Client: The target is the transcriptional regulator MraZ from Rhodobacterales, with this sequence: MAVGFAGTYHQKVDGKGRVSVPLKMRRVIEAGDPDWDTEKGGTVHLVFGSHLKGYVQGYTVAQFARLEERILSLKESNPMRDRMQRMILGKSTPLDVDKSGRTILPKEIREKLGVDDAGMDLRYVGLGDRFEVWPAPDYVERVEVEDEAWLAEQGEGFNLLAALAED

The starting design is a 78-residue minibinder: SRKETIEKAKKLLKKMLDILKKAFKNGGKLTKQDIDDFEDAYDELNNIPWDDPKLAEFLEVGDKLLEIYEDILKKQNQ

Modelled complex:
């Protein structure tokens, strides 16, 4: 069954970039990787373009291929096509993960997250067709606080799921 | 500290093993609580720094327990 990324997880990265993917997310990566090997593991794609301010996005092999297909399907006259190619496809890297989901974040990713020799607490967030990796305090300050403020501005009895009826 | 980290790893491995032993005694079935507890313990184990060779040995044992766990779960779910 093809399942997207879901849930929020607290992970740690050390000063040398060593980190693991939570087991439930590893299963999504495995399911989305046609070349996943039960002994060697597989691949996740990380995007670290300038449009992502201090965080990165992760995609399974299949999810990244679909994203690439959608970008390349834009008409060449669309001014966003070249920008997306540079910021998303050009600022991406495949990352090997072992069968247990362990990996070493490359230098570009460590710099994007601000990881130094002391390491860092990270927040992994599943968003269905991708996941995001944030420095944990930044996620709280920039995402959770903003979501709470936005929710507080909605009326009593607000039903978030009601938006799905418009589709 | 290294000693505290090693004791934490041993405790997590024991918990994972005890869950598997219980499942074998109960007809090879994992409860929903057992599933949650095992997977949480594995994720906690996998978050321990693994640059120490002794800790790498513990993580390897954890991976073997995960293989056994996944086989049980696969059979349980058909």
């Amino acid at each position: 069954m093809a399942v997207g990324f879901a849930g929020t997880y607290h992970q740690k990265v050390d000063g040398k970039g060593r980190v693991s993917v939570p087991l439930k997310m590893r299963r999504v990566i495995e399911a989305g990787d046609p070349d996943w090997d039960t002994e060697k593991g597989g691949t996740v794609h990380l995007v670290f373009g300038s449009h992502l301010k201090g965080y990165v996005q992760g995609y399974t092999v299949a999810q990244f291929a679909r994203l690439e297909e959608r970008i390349l399907s834009l008409k060449e006259s669309n001014p966003m096509r070249d920008r997306m190619q540079r910021m998303i496809l050009g600022k991406s890297t495949p990352l090997d993960v072992d069968k247990s989901g362990r990996t070493i974040l490359p230098k570009e990713i460590r710099e994007k997250l601000g990881v130094d020799d002391a390491g860092m607490d990270l927040r992994y967030v599943g968003l269905g067709d991708r996941f995001e990796v944030w420095p944990a305090p930044d996620y709280v300050e920039r995402v959770e606080v903003e979501d709470e403020a936005w929710l507080a501005e909605q009326g009593e009895g607000f039903n978030l799921l009601a938006a799905l009826a418009e589709d | 500290s290294r000693k505290e980290t090693i004791e934490k790893a041993k405790k997590l491995l024991k918990k994972m093993l005890d869950i598997l032993k219980k499942a074998f005694k109960n007809g090879g079935k994992l409860t929903k609580q057992d599933i949650d507890d095992f997977e949480d313990a594995y994720d906690e184990l996998n978050n321990i720094p693994w640059d120490d060779p002794k800790l790498a040995e513990f993580l390897e044992v954890g991976d073997k327990l995960l293989e056994i766990y996944e086989d049980i779960l696969k059979k349980q779910n058909q």

What site does it sit on?

Consultant: A largely basic surface. A target helix presents hydrophobic L23 beside K24, R26 and R27, strands supply Q11, R18, V19, S20 and R102, and loops add P22, K99 and S100. The binder faces these with helix 2, helix 3 and the loop between them. All the structures and binding effects I describe come from computational prediction, not laboratory measurement.

Client: Is the D43E mutant, in helix 2, predicted to bind the target more strongly?

Consultant: No, it is predicted to bind more weakly, so the start remains the running best. Binder D43 rests against target P22 and hydrogen-bonds to the L23 backbone. Glutamate keeps both contacts and reaches target Q11, but binder N46 stops packing against target R102. The longer side chain may disturb the fit nearby.

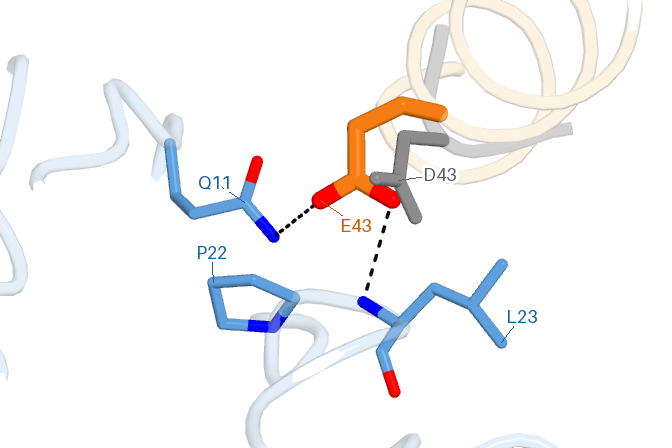
D43E beside target Q11, P22 and L23, with the old side chain gray, the new one orange and target residues blue. The close-ups each come from a single predicted structure, whose polar contacts are dashed; some don't hold up in repeat predictions, and the text doesn't count them.

Client: How's binding affected by Y42L+D63Y, in helices 2 and 3?

Consultant: Negatively, by prediction. Binder Y42 lies against target L23, while D63 hydrogen-bonds to target S100 and forms a salt bridge with R102. The mutant cannot be placed reliably on the target, so its contacts are unknown and neither replacement can be singled out.

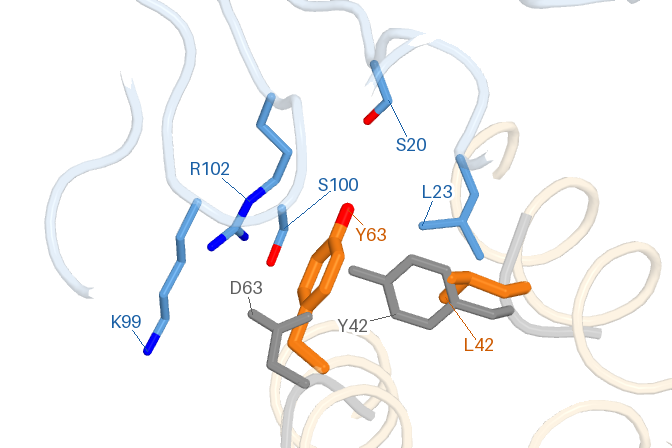
Y42L+D63Y with target S20, L23, K99, S100 and R102.

Client: Rank D43I+N47K, both in helix 2, against the running best: which binds more strongly?

Consultant: The running best, by a large predicted margin. Binder N47 hydrogen-bonds to target Q11 and the backbone of H10 and K12. The mutant's placement is too uncertain to read, though isoleucine's side chain cannot make the hydrogen bond that binder D43 does.

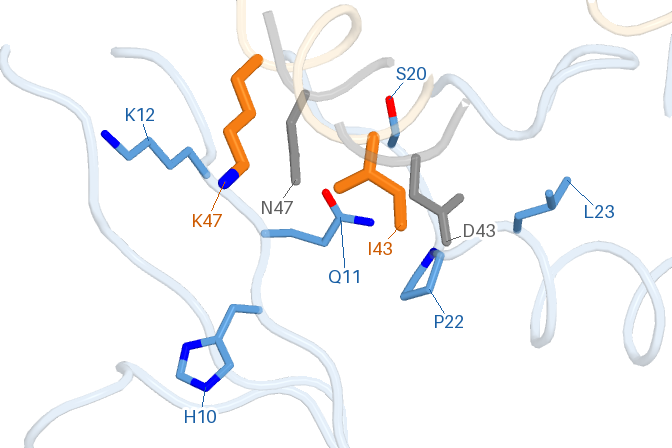
D43I+N47K with target H10, Q11, K12, S20, P22 and L23.

Client: Is D51N, in the loop, expected to strengthen binding?

Consultant: No, predicted binding is comparable, and D51 stays. The aspartate leans on target R18, whereas neutral asparagine only grazes it, suggesting that this contact contributes little.

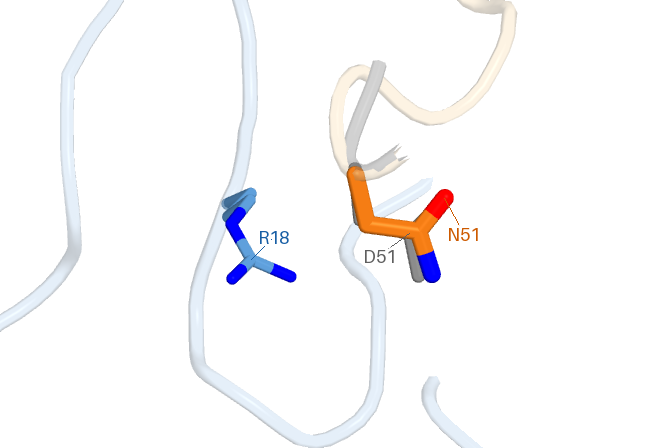
D51N beside target R18.

Client: What does N46S, in helix 2, do to binding?

Consultant: Nothing much in the prediction, so it isn't kept. Binder N46 hydrogen-bonds with target S20, S100 and R102, while the smaller serine merely brushes target Q11 and S20. The contacts don't explain why that loss is tolerated.

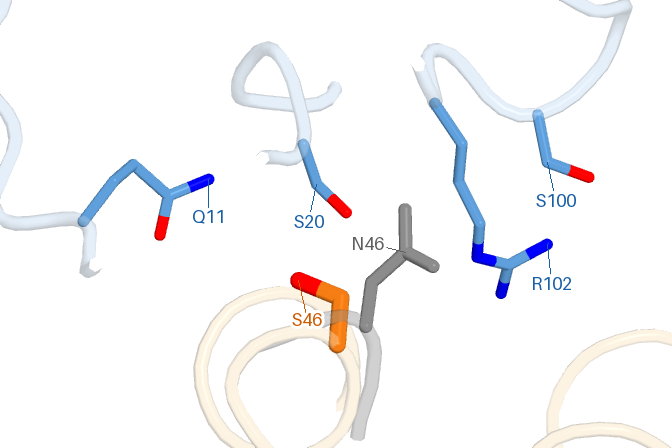
N46S with target Q11, S20, S100 and R102.

Client: Which binds more strongly, Y42F+W50R or the running best?

Consultant: The mutant is predicted to be stronger and becomes the running best. Binder F42 sheds a hydroxyl and still contacts target L23. In the loop, R50 lies against target R18 and R102 as tryptophan does, and adds a hydrogen bond to the target's V19 backbone, while binder L59 loses touch with R102. The new bond may offset having two positive charges close together, but either replacement could be responsible.

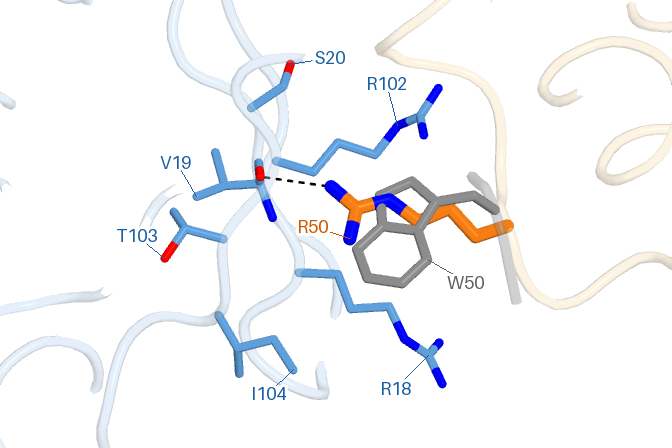
W50R among target R18, V19, S20, R102, T103 and I104.

Client: Is R50N+Y69M predicted to bind more tightly?

Consultant: No, the prediction is weaker binding. Binder N50 holds none of arginine's contacts, while position 69 in helix 3 only skims target R27 either way. New salt bridges from binder D51 to target R18 and binder E67 to target K99 apparently don't compensate. Losing arginine is the likelier cause, though it isn't isolated.

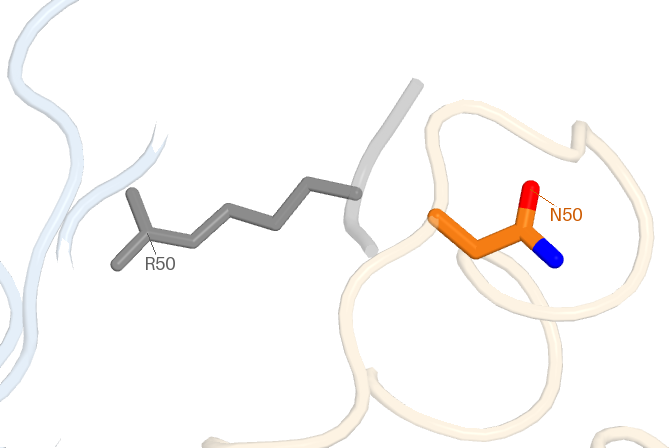
R50N, with the old binder laid onto the new pose and no target residue close enough to draw.

Client: How's binding affected by N47E+R50E?

Consultant: It is predicted to suffer. Binder E47 still touches target Q11 but loses the hydrogen bonds to it and to the K12 backbone. Binder E50 trades arginine's packing and backbone bond for a salt bridge with target R102, and binder D51 pairs with target K16 and R18. Complementary charge alone seems a poor substitute for the lost contacts.

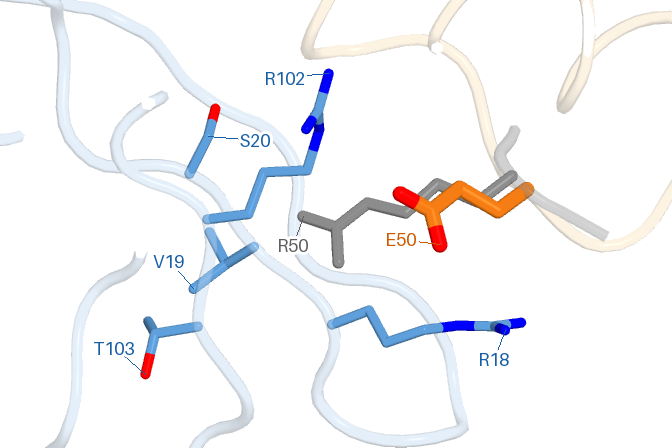
R50E with target R18, V19, S20, R102 and T103.

Client: How does A56I, in helix 3, rank against the running best?

Consultant: The mutant comes out stronger in the prediction and is carried forward. Neither alanine nor isoleucine makes lasting contact with the target, so the contacts offer no explanation. The larger hydrophobic side chain might steady the binder itself, but that is conjecture.

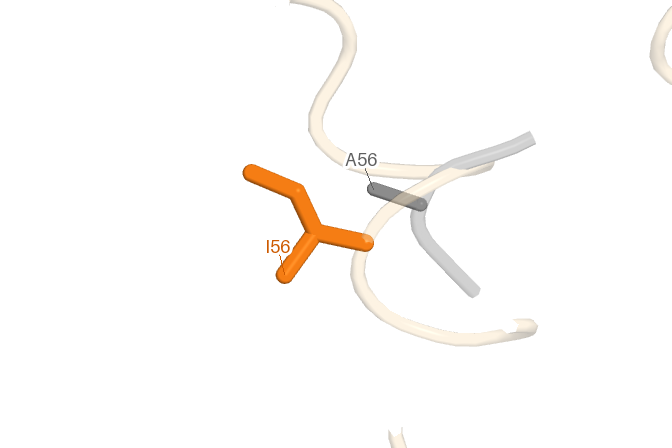
A56I, with no target residue near enough to draw.

Client: Is the D63H mutant expected to bind more strongly?

Consultant: No, it is expected to bind far more weakly. Histidine hydrogen-bonds to target K99 and S100 but gives up the salt bridge with R102. Binder E60 picks up that arginine, yet binder N46 and R50 lose their hydrogen bonds to target R102 and V19, respectively. The aspartate may help organize the contacts around it.

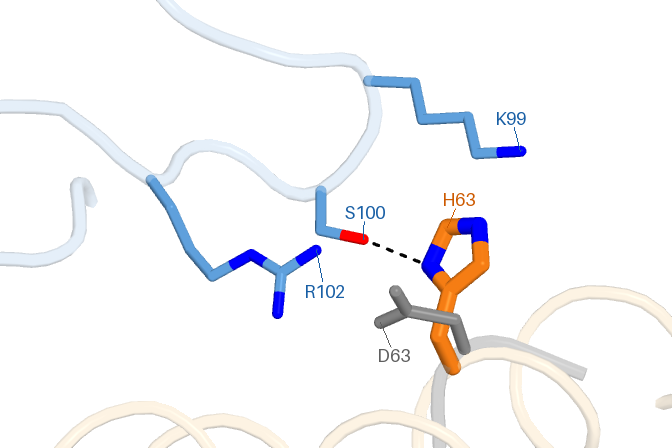
D63H beside target K99, S100 and R102.

Client: How does binding respond to R50L?

Consultant: With a large predicted drop. In the running best, binder R50 lies along target R18 and R102 and hydrogen-bonds to the backbone of V19 and T103. Leucine has no side-chain donor and scarcely reaches R18, and binder N46 also loses bonds to target S20 and S100. Arginine's reach and polar tip probably both matter.

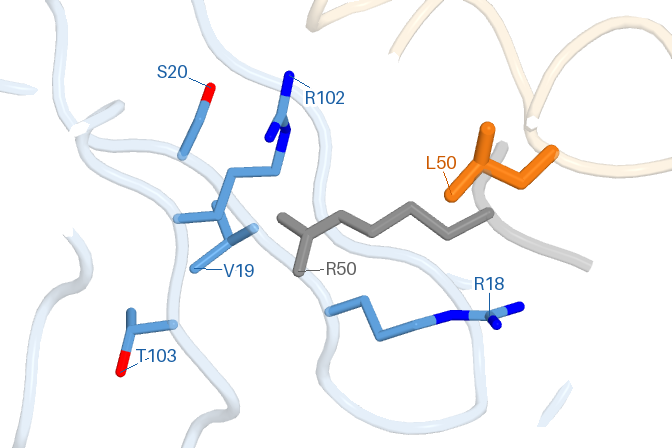
R50L with target R18, V19, S20, R102 and T103.

Client: Rank L66N+Y69W, both in helix 3, against the running best.

Consultant: The running best is predicted to bind far more strongly. Binder L66 nestles against target L23, which polar asparagine hardly meets, and position 69 stays at the fringe of target R27. Target K24 also switches its salt bridge from binder E39 to D36. Lost hydrophobic packing is a plausible cause, though tryptophan may contribute.

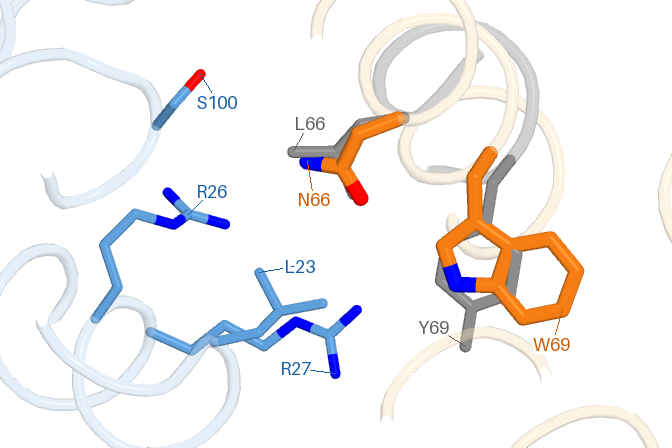
L66N+Y69W with target L23, R26, R27 and S100.

Client: Is D43A predicted to improve binding?

Consultant: No, predicted binding is much weaker. Alanine keeps neither the contact with target P22 nor the bond to the L23 backbone, and binder N47 loses its hydrogen bond to target Q11. Together with D43E, this suggests a need for a carboxylate at aspartate's length.

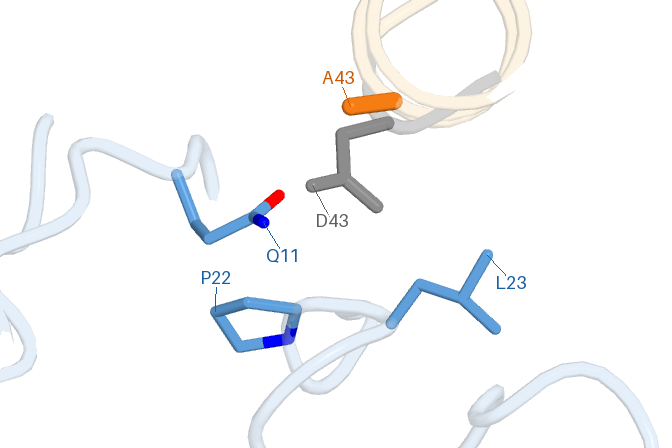
D43A beside target Q11, P22 and L23.

Client: How's binding affected by E39R, in helix 2?

Consultant: Very negatively, as modelled. Binder E39 touches target L23 and forms salt bridges with K24 and R27. Arginine retains the L23 contact but loses both bridges and puts a positive charge beside target K24, which probably repels it.

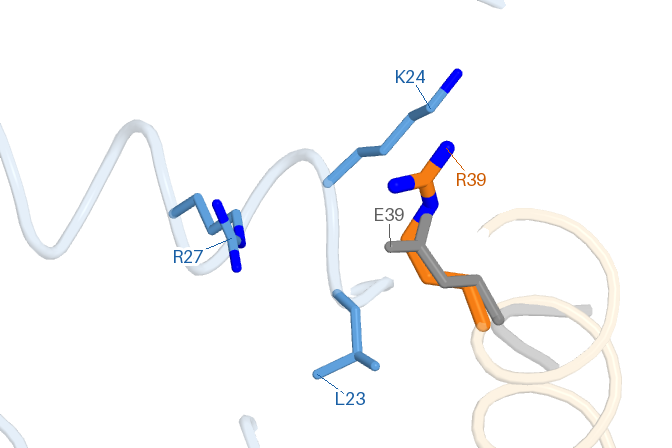
E39R beside target L23, K24 and R27.

Client: Between D63N and the running best, which binds more strongly?

Consultant: The running best, and the computed gap is wide. Asparagine is about aspartate's size and keeps the hydrogen bond to target S100, but cannot form the salt bridge with R102. That points to charge as the essential feature.

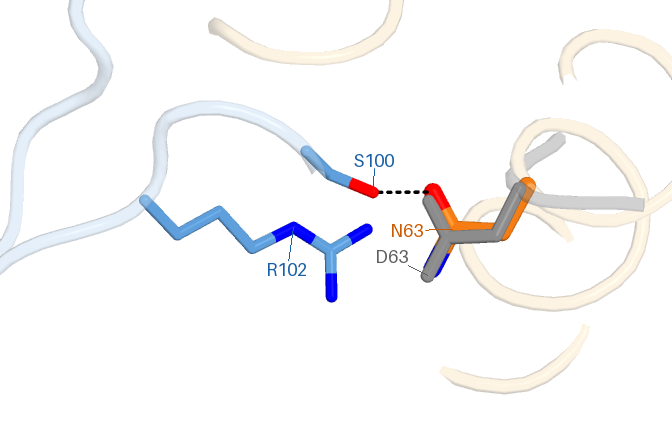
D63N beside target S100 and R102.

Client: Is the E39D mutant predicted to bind more strongly?

Consultant: Yes, predicted binding is stronger, making it the running best. The shorter acid preserves the contact with target L23 and the salt bridges with K24 and R27. Binder D36 gains a bridge to target K24, while binder N46 loses its backbone bond to target S20. The extra charge pairing may account for the gain.

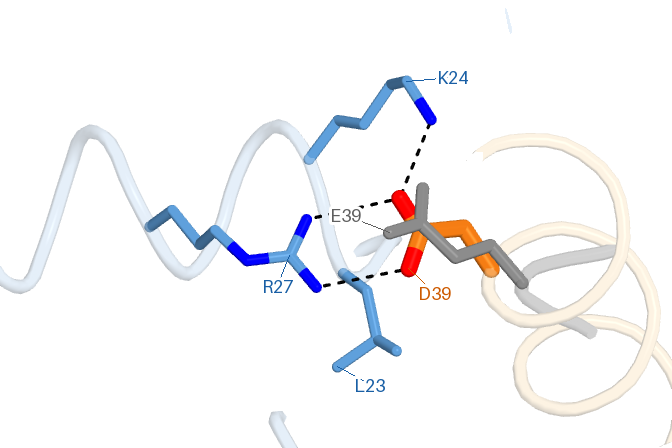
E39D beside target L23, K24 and R27.

Client: What happens to binding with D63Q?

Consultant: It is predicted to fall sharply. Glutamine hydrogen-bonds to target S100 and rests against K99, but the R102 salt bridge disappears, as does binder R50's bond to the target's V19 backbone. Again, polarity seems unable to replace negative charge.

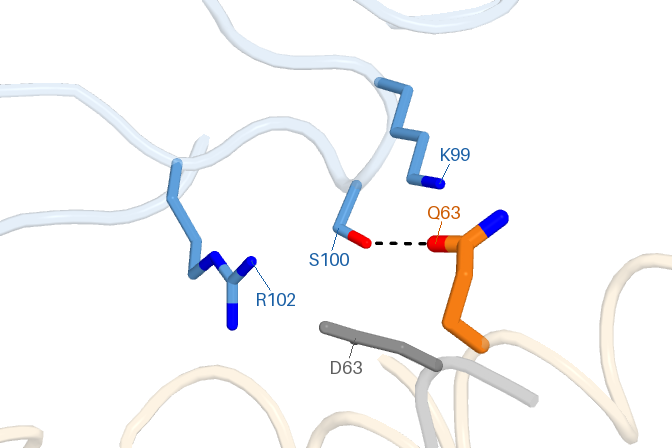
D63Q beside target K99, S100 and R102.

Client: Where does D39L rank against the running best?

Consultant: Far below it in predicted binding. Leucine sits against target L23 and K24 but forfeits the salt bridges with K24 and R27. It adds no positive charge, so losing the acid appears costly even without repulsion.

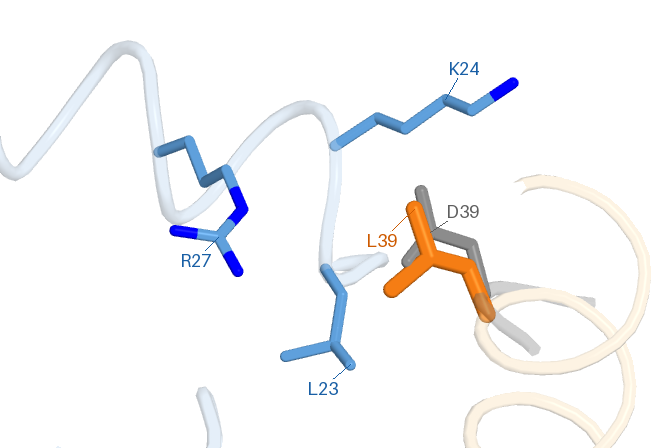
D39L beside target L23, K24 and R27.

Client: Which design is best overall?

Consultant: The one carrying E39D+Y42F+W50R+A56I, which has a confidently modelled interface and is predicted to bind far more strongly than the start: SRKETIEKAKKLLKKMLDILKKAFKNGGKLTKQDIDDFDDAFDELNNIPRDDPKLIEFLEVGDKLLEIYEDILKKQNQ

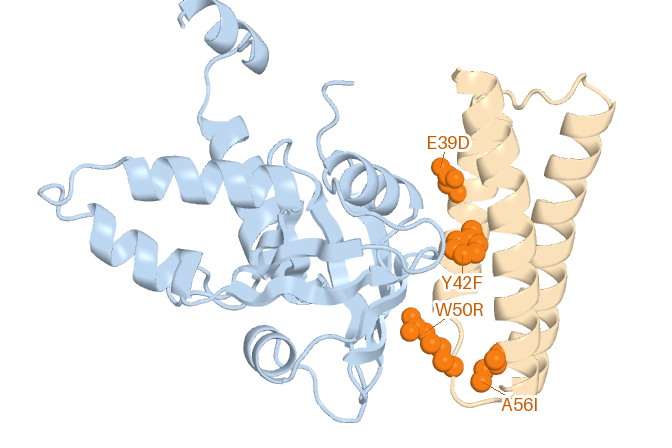
The final complex, with the target pale blue, the binder pale orange and side chains that differ from the start as orange spheres.

Client: What does this target want from a binder?

Consultant: The predictions favor short, precisely placed acids: binder D39 against target K24 and R27, binder D43 at the target's L23 backbone, and binder D63 against target S100 and R102. They also favor arginine at binder position 50, reaching the target's backbone despite the basic surroundings, and isoleucine at 56, for reasons the contacts don't reveal. Hydrophobic binder F42 and L66 around target L23, and hydrogen-bonding N47 at target Q11, look worth keeping, though that evidence comes from paired replacements. Binder positions 46 and 51 tolerate serine and asparagine, respectively.

The predictions argue against removing the charge at binder 39 or 63, lengthening or trimming D43, putting leucine at 50, or assuming that extra acids will help just because the site is basic.